The target is a tRNA-uridine aminocarboxypropyltransferase from Bdellovibrionota, an enzyme that modifies uridine in tRNA. The site is a broad, mostly helical surface, where aromatic and leucine side chains near the N-terminus adjoin patches rich in charged residues.

Target sequence: MDSWKGLGYLLGMRNCHEYLTFKKQFNQQEFTPRKNCSICGFAKRTCYCHMLKPFDSKIIFVILIHKLEIDRKIATGRMSHLILKNSYLLPGHDYTNNETLNSLIIDPTNHCMVLYPGENSANLSIFTDEEIKAIVPKGKRLVVIVIDGTWATSRQTMRMSHNLEILPRISFTVNSPSNFRIRKQPNYECCSTVEAIHKTIELLKDSQGFNVESRAHDNLLNVFDFMVSNQISIMEQSQM

Starting design, a three-helix minibinder of 76 residues: NEEEREELLRKALAMKELMREFLLEMAATDDSPAGDKKLHRGLNVYEELRKAIEKEADEETIKSIVSKFVEVLQSN

In silico complex, binder last:
């Protein structure tokens, strides 16, 4: 007896059409190959680990990866963490009591800011060089907290995480659509996590001591472009 | 045996993906305090399933976790 069919009904599906759609998807769903790369999560032929050139941005990036994104290999928070020295990848959805994050927030040598759009966010794109240099109080290290999730899950994370709610916010203006065509985005002003981190480093220039002219941070985009190109190629082949 | 383990893994991963779809829809359609509490409980069950799969838990354990998720969907 197939007890898994009974579990589909127990999931409280909203209507008969939804159940039939799930059953079709369940029967057609392909499984991840048994030996995907344990680091990046991709199969051998699409693994990007050979392209990683980790660098020190002189910024502590704390990447908050939503629980629903942990196993999604196309979520770019993991990719960013693999490239950013002195970064954290913290899974969750309510960070109020996260010990690692709170230890960074309460450290008096840190200045913590959340990369999050909104009317109460300092838009780095319109800042002068003097304003960029003044973002971080003298003698403190910049910690940038980034949320890796959909707009809906990111809004939930911000609502639930009271320690994040009180932190100052930074943002930037997106002038072109994201190159992340293989993932749903809320609007054309959104970008992937890896693109957002790259832009933040660009706009901060050398204000935190990173040599932006070295272009070491371009590895973030090079690895991202490789992953995107592979996914587009796979989708085009599966449609044949 | 290996065939039974592979079949359990396939089913568990399919159930995890279904849970993910439900949770994403809940997050997108209900940002009320009650909705956030329900989403929080659902996300904890999702994480429980994810960890159980990683630890190669048996079928009874996986079904128990799926049943917990059904309870979340049926709650207020």
């Amino acid at each position: 007896m197939d007890s898994w069919k009974g579990l589909g009904y127990l999931l409280g599906m909203r209507n008969c059409h939804e159940y039939l759609t799930f059953k079709k998807q369940f029967n057609q769903q392909e499984f991840t190959p048994r030996k995907n790369c344990s680091i990046c999560g991709f199969a051998k032929r699409t693994c990007y680990c050979h392209m990683l050139k980790p660098f020190d941005s002189k910024i502590i990036f704390v990447i908050l990866i939503h629980k629903l994104e942990i196993d999604r290999k196309i979520a770019t928070g993991r990719m960013s963490h693999l490239i950013l020295k002195n970064s954290y990848l913290l899974p969750g959805h309510d960070y109020t009591n996260n010990e690692t994050l709170n230890s960074l927030i309460i450290d008096p040598t840190n200045h913590c800011m959340v990369l999050y759009p909104g009317e109460n966010s300092a838009n780095l794109s319109i800042f002068t060089d003097e304003e960029i240099k003044a973002i971080v109080p003298k003698g403190k290290r910049l910690v940038v907290i980034v949320i890796d999730g959909t707009w809906a899950t990111s809004r939930q994370t911000m609502r639930m995480s009271h320690n994040l709610e009180i932190l100052p916010r930074i943002s930037f203006t997106v002038n072109s659509p994201s190159n992340f065509r293989i993932r749903k985005q809320p609007n054309y002003e959104c970008c992937s996590t890896v693109e957002a981190i790259h832009k933040t480093i660009e706009l901060l220039k050398d204000s935190q001591g990173f040599n932006v002219e070295s272009r070491a941070h371009d590895n973030l985009l090079n690895v991202f472009d490789f992953m995107v190109s592979n996914q587009i190629s796979i989708m085009e082949q599966s449609q044949m | 045996n290996e065939e039974e383990r592979e079949e359990l893994l396939r089913k568990a991963l399919a159930m995890k993906e279904l849970m993910r779809e439900f949770l994403l829809e809940m997050a997108a359609t209900d940002d009320s305090p009650a909705g956030d509490k329900k989403l929080h409980r659902g996300l904890n069950v999702y994480e429980e399933l994810r960890k159980a799969i990683e630890k190669e838990a048996d079928e009874e354990t996986i079904k128990s976790i799926v049943s917990k998720f059904v309870e979340v969907l049926q709650s207020n």

The binder's helix 3 lies against the target's hydrophobic W4, L7, L10 and L11. Helix 1 runs from the target's W4, F26 and F31 toward its L68, while helix 2 follows the target's H66 to D71 segment and reaches H93, Q156 and R159. All structures here are computed, and each mutation's effect is inferred from the modelled interface rather than measured.

## Round 1: R20->M

R20->M appears highly detrimental to predicted binding. In helix 1, the binder's R20 rests against the target's L68 and R72, hydrogen bonds to the L68 backbone and forms a salt bridge with E69. Methionine keeps the packing and removes a positive charge near R72, but it can make neither polar interaction. The binder's N44 also loses its hydrogen bond to the target's K67. These losses seem to outweigh new bonds from the binder's Y46 and R50 to the target's D71, and the starting design stays.

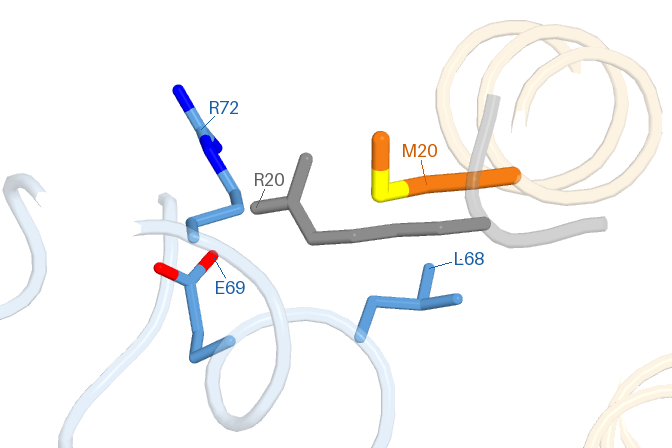
R20->M beside the target's L68, E69 and R72, with the old side chain in gray, the new one in orange and target residues in blue. In every panel, a dashed line is a polar contact in that particular model; the description keeps to bonds found in a majority of the models.

## Round 2: R10->M and D36->F

With R10->M and D36->F, predicted binding deteriorates sharply relative to the best design so far. The binder's R10, in helix 1, lies against the target's F31, and its D36, in helix 2, pairs with the target's R159 and touches M160. The double mutant cannot be placed reliably on the target. Losing the salt bridge is a plausible cause, but this round cannot separate the mutations, and neither is kept.

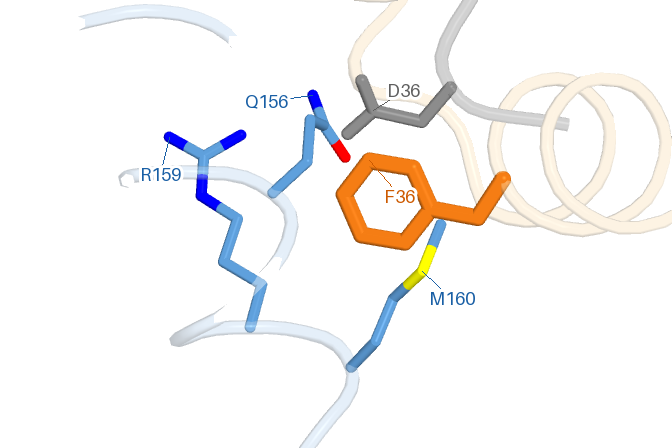
D36->F with the target's Q156, R159 and M160.

## Round 3: R50->I

The R50->I variant is predicted to bind worse. From helix 2, the binder's long R50 reaches the target's I70 and D71, whereas isoleucine only grazes D71. A short, branched, neutral side chain probably suits this acidic spot less well. The binder's E47 gains a salt bridge with the target's K67, but that does not compensate, so R50 stays.

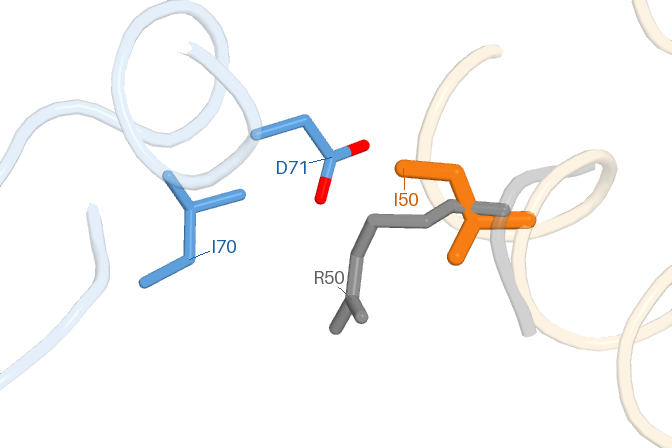
R50->I with the target's I70 and D71.

## Round 4: R10->W and K63->W

Next come R10->W and K63->W, and predicted binding holds. Tryptophan at binder position 10 leans on the target's F31, as arginine does. In helix 3, the binder's K63 hydrogen bonds to the target's S3 and touches W4, while its replacement finds no lasting partner. Elsewhere the binder's E17 pairs with the target's R72, and its D31 meets R159. Both positions look tolerant, although opposing effects could be cancelling. The pair is not carried forward.

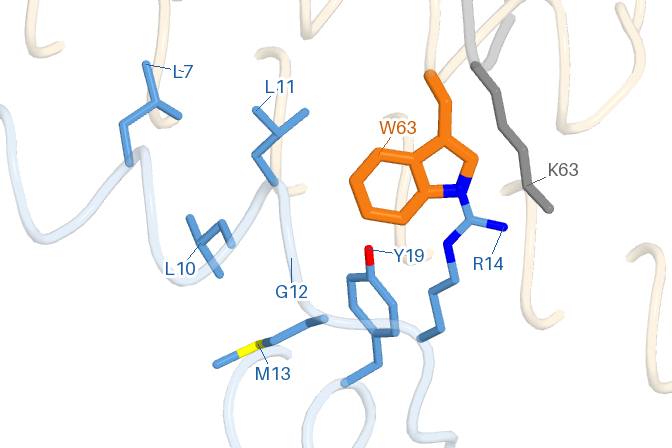
K63->W with target residues including L7, L10, L11 and Y19.

## Round 5: D36->W

D36->W appears very damaging to modelled binding. The binder gives up the aspartate that pairs with the target's R159 beside M160, and no dependable binding arrangement emerges. A large aromatic here is thus enough to upset the prediction, which suggests that D36->F contributes to the result in round 2. Lost charge, added bulk or both could be responsible. D36 stays.

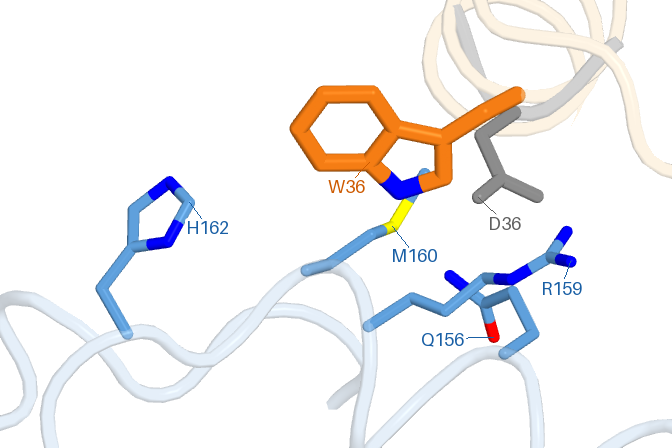
D36->W with the target's Q156, R159, M160 and H162.

## Round 6: D31->E

With D31->E, predicted binding improves on the best design so far. The binder's D31, in the loop between helices 1 and 2, only brushes the target's R159. Glutamate lies along R159 and forms salt bridges with both it and R155. The charge is unchanged, so the likely advantage is the extra methylene, which carries the carboxylate within reach of the arginines. The binder's E59 also picks up contact with the target's W4. E31 is carried forward.

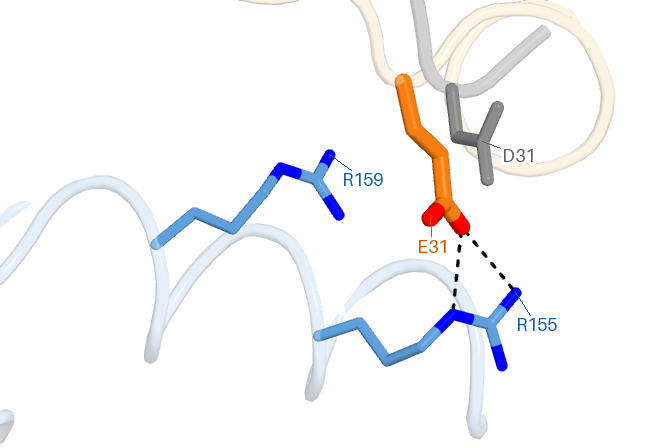
D31->E with the target's R155 and R159.

## Round 7: A27->E

For the A27->E variant, the interface is predicted to bind far worse. The binder's A27, late in helix 1, sits against the target's A152, and with glutamate there the binder's placement becomes uncertain. An alanine facing another alanine suggests a close approach, with little room to fit or hydrate a carboxylate. The mutation is dropped.

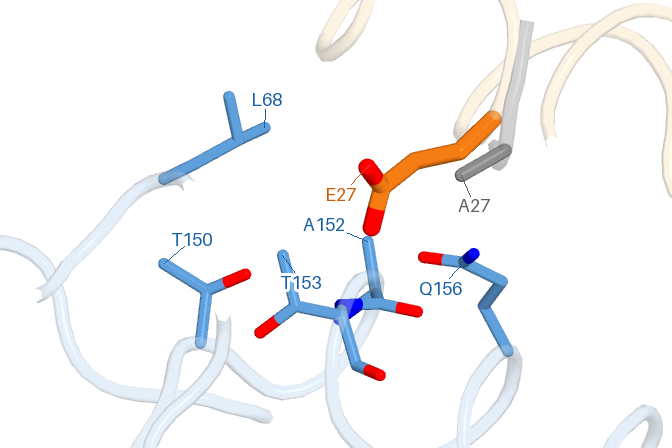
A27->E with the target's L68, T150, A152, T153 and Q156.

## Round 8: K16->P

Here the mutation is K16->P, and predicted binding worsens. The binder's K16 forms a salt bridge with the target's D71, while proline makes no consistent contact. Proline also lacks the backbone NH needed in the middle of helix 1 and may distort it. The binder shifts, so that its L8 and K11 leave the target's W4 and its L13 leaves F31. New contacts with the target's F26 and D71 do not make up the difference, and K16 stays.

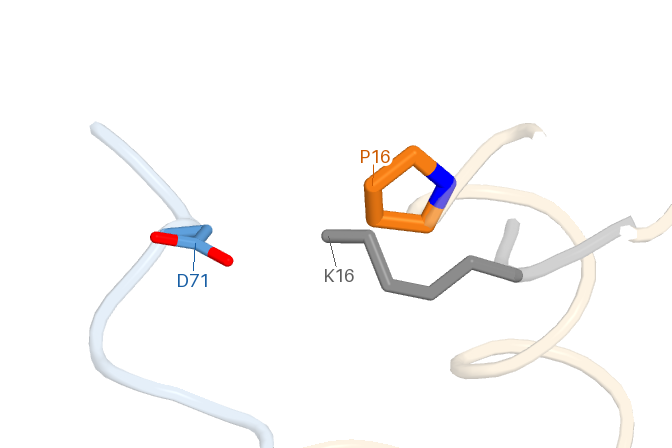
K16->P with the target's D71.

## Round 9: L23->D

L23->D appears severely detrimental to computed binding. The binder's L23, in helix 1, joins its L24, L43 and Y46 around the target's L68. With aspartate, the complex has no trustworthy geometry. The likely problem is that a charge in this hydrophobic cluster must shed water without gaining a partner. L23 is retained.

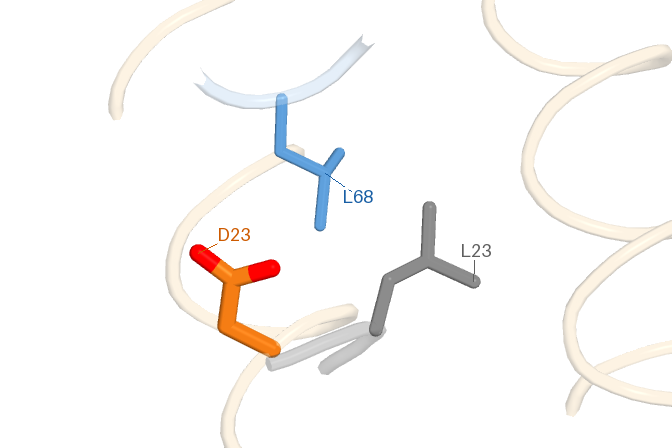
L23->D with the target's L68, the variant superimposed on the earlier design's pose.

## Round 10: A14->E and F22->Y

With A14->E and F22->Y, both in helix 1, predicted binding improves. The binder's A14 touches only the target's F26, whereas glutamate extends along the target's F22, K23 and F26 and forms a salt bridge with K23. At binder position 22, phenylalanine rests on the target's L11, while tyrosine just skims L11 and R14.

Nearby, the binder's R10 gains a hydrogen bond to the target's N27 and its E17 meets the target's F22, though its L18 loses touch with M13. The binder's E14 offers the more obvious chemical explanation, but neither mutation is tested alone. Both are carried forward.

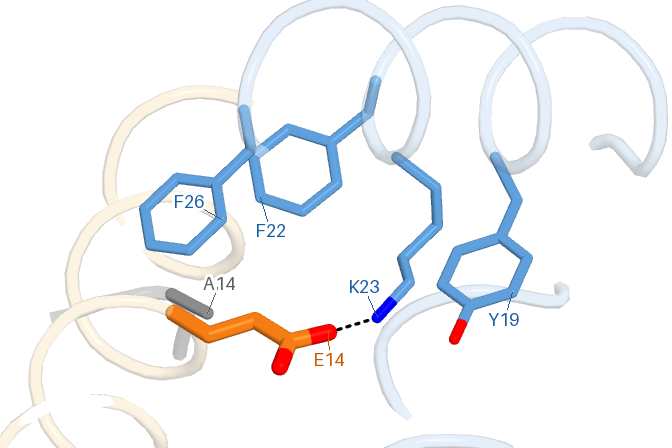
A14->E with the target's Y19, F22, K23 and F26.

## Round 11: H40->S

The H40->S variant is predicted to bind about as well as the best design so far. In helix 2, the binder's H40 hydrogen bonds to the target's H93 and touches M160. Serine gives up M160 but sits against H93 and keeps the hydrogen bond, so a small polar group may suffice. Elsewhere, contacts with the target's R14 are gained and others with F31 and I70 are lost. H40 stays.

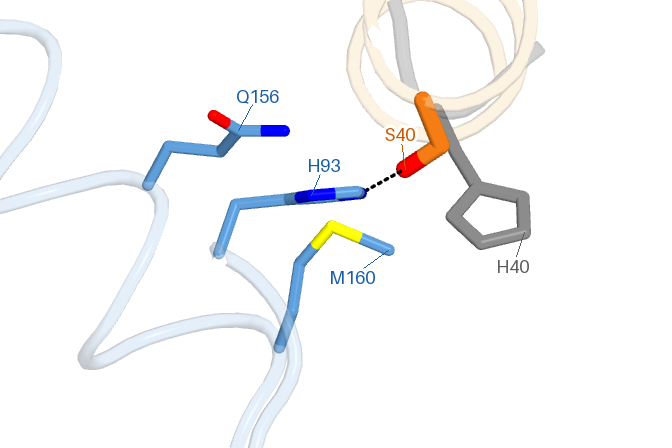
H40->S with the target's H93, Q156 and M160.

## Round 12: K11->V

The mutation now is K11->V, and modelled binding holds. At this stage the binder's K11, in helix 1, lies against the target's M1 and W4. Valine has no persistent contact, and the binder's R10 and M15 lose their links to the target's N27 and W4, respectively. These interactions apparently contribute little, but valine brings no advantage and is not kept.

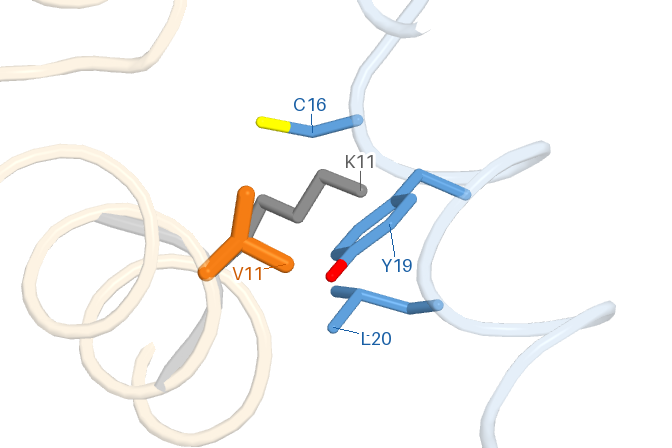
K11->V with the target's C16, Y19 and L20, the old binder superimposed on the new pose.

## Round 13: R20->M and N44->H

Together, R20->M and N44->H appear strongly detrimental to predicted binding. Methionine again stays against the target's L68 and R72 while forfeiting the backbone hydrogen bond and the E69 salt bridge. In helix 2, the binder's N44 hydrogen bonds to the target's K67, whereas histidine finds no stable partner. Round 1 suggests that R20->M could account for the drop alone, leaving the histidine's effect unresolved. Neither is kept.

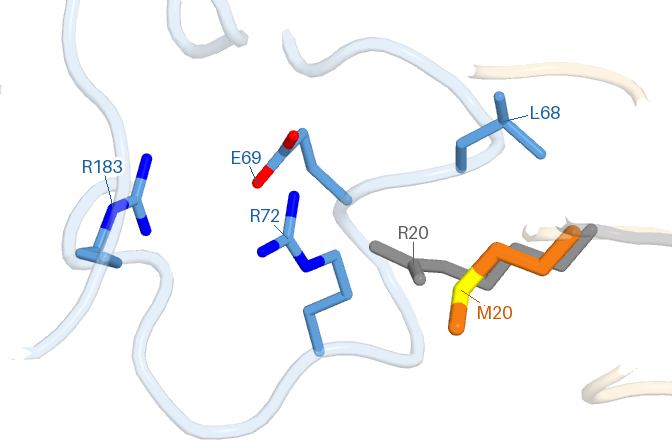
R20->M with the target's L68, E69, R72 and R183.

## Round 14: D36->E

With D36->E, predicted binding deteriorates. Glutamate preserves the salt bridge to the target's R159 and lies against that arginine, but loses aspartate's contact with M160. Charge alone therefore seems insufficient at binder position 36. Aspartate already reaches its partner, and the lengthening that helps at position 31 may spoil the fit here. D36 stays.

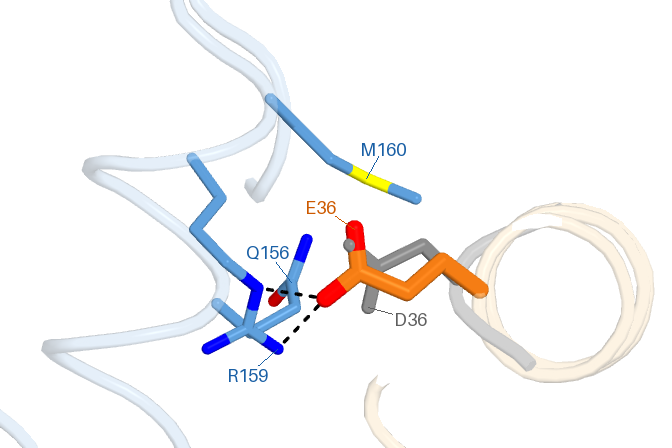
D36->E with the target's Q156, R159 and M160.

## Round 15: E21->D and A27->D

The variant with E21->D and A27->D is predicted to bind far worse. In helix 1, binder position 21 trades contact with the target's F22 for a salt bridge with K23. Position 27 goes from lightly touching the target's A152 and T153 to a hydrogen bond with Q156 and a salt bridge with R159. Meanwhile, the binder's L9 and R10 leave the target's F31, and R10 loses its bond to N27.

The new polar contacts look favorable and do not explain so large a drop. Given round 7, an acid at position 27 is suspect, but the mutations are not separated. Both are dropped.

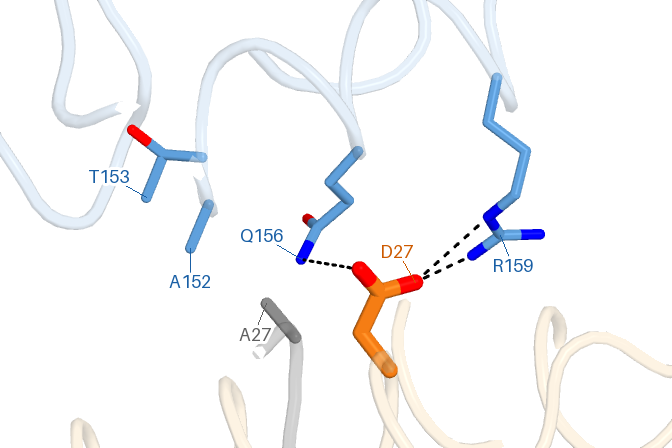
A27->D with the target's A152, T153, Q156 and R159.

## Round 16: E47->D

This time it is E47->D, and predicted binding improves. Either acid, projecting from helix 2, rests against the target's K67. Farther away, the binder's E21 gains a salt bridge with the target's R14, and its L9 loses contact with F31. The shorter side chain may let the binder settle differently, though the local contacts do not explain the gain. D47 is carried forward.

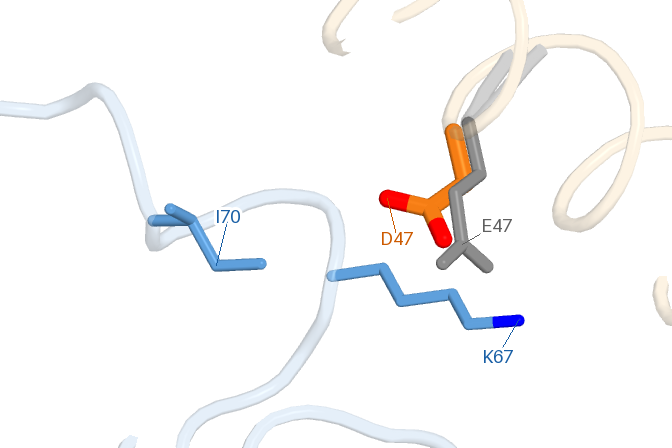
E47->D with the target's K67 and I70.

## Round 17: K11->G

K11->G appears inconsequential for predicted binding. The binder's K11 lies on the target's W4, which glycine scarcely reaches, and the salt bridge from the binder's E21 to the target's R14 disappears. As with valine, the lysine seems dispensable. The result also casts doubt on that salt bridge as the source of the gain in round 16. K11 stays.

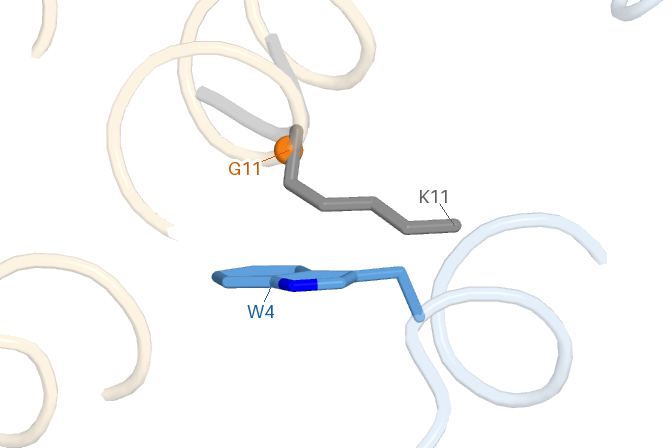
K11->G with the target's W4.

## What this target wants

The best design overall combines A14->E, F22->Y, D31->E and E47->D. Its interface is modelled with confidence, and it is predicted to bind far better than the starting design.

Final sequence: NEEEREELLRKALEMKELMREYLLEMAATDESPAGDKKLHRGLNVYDELRKAIEKEADEETIKSIVSKFVEVLQSN

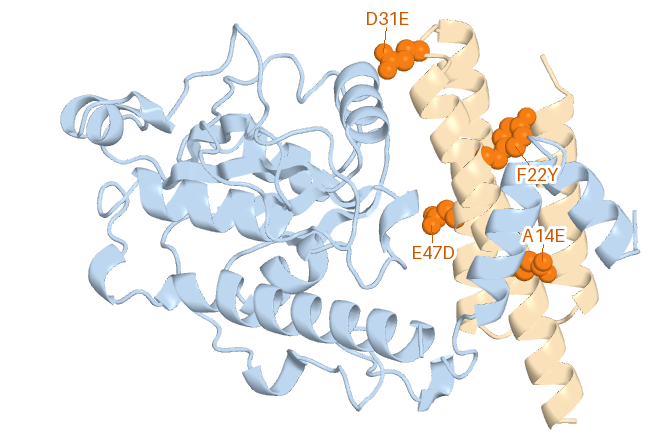
The final complex, with the target in pale blue, the binder in pale orange and side chains that differ from the start as orange spheres.

The predictions favor a hydrophobic surround for the target's L68, including leucine at binder position 23, with arginine at 20 to engage the target's L68 backbone and E69. Near the target's D71, they prefer the binder's long, basic K16 and R50 to the replacements tried. The binder's helix 3 covers the target's N-terminal patch with hydrophobic side chains, whose individual importance is untested.

Opposite the target's basic residues, the predictions favor acids of particular lengths: glutamate at binder position 31 for R155 and R159, aspartate at 36 for R159, and aspartate at 47 beside K67. The binder's E14, which reaches the target's K23, is favored in combination with Y22. Binder position 11 is permissive, 40 accepts a smaller hydrogen-bonding side chain, and 10 and 63 tolerate tryptophan when changed together.

The predictions disfavor aromatic bulk at binder position 36, methionine in place of R20, an acid in the cluster around the target's L68, and proline in the middle of helix 1. At binder position 27 they favor keeping alanine, since both variants with an acid there fare far worse, even when it finds a salt bridge.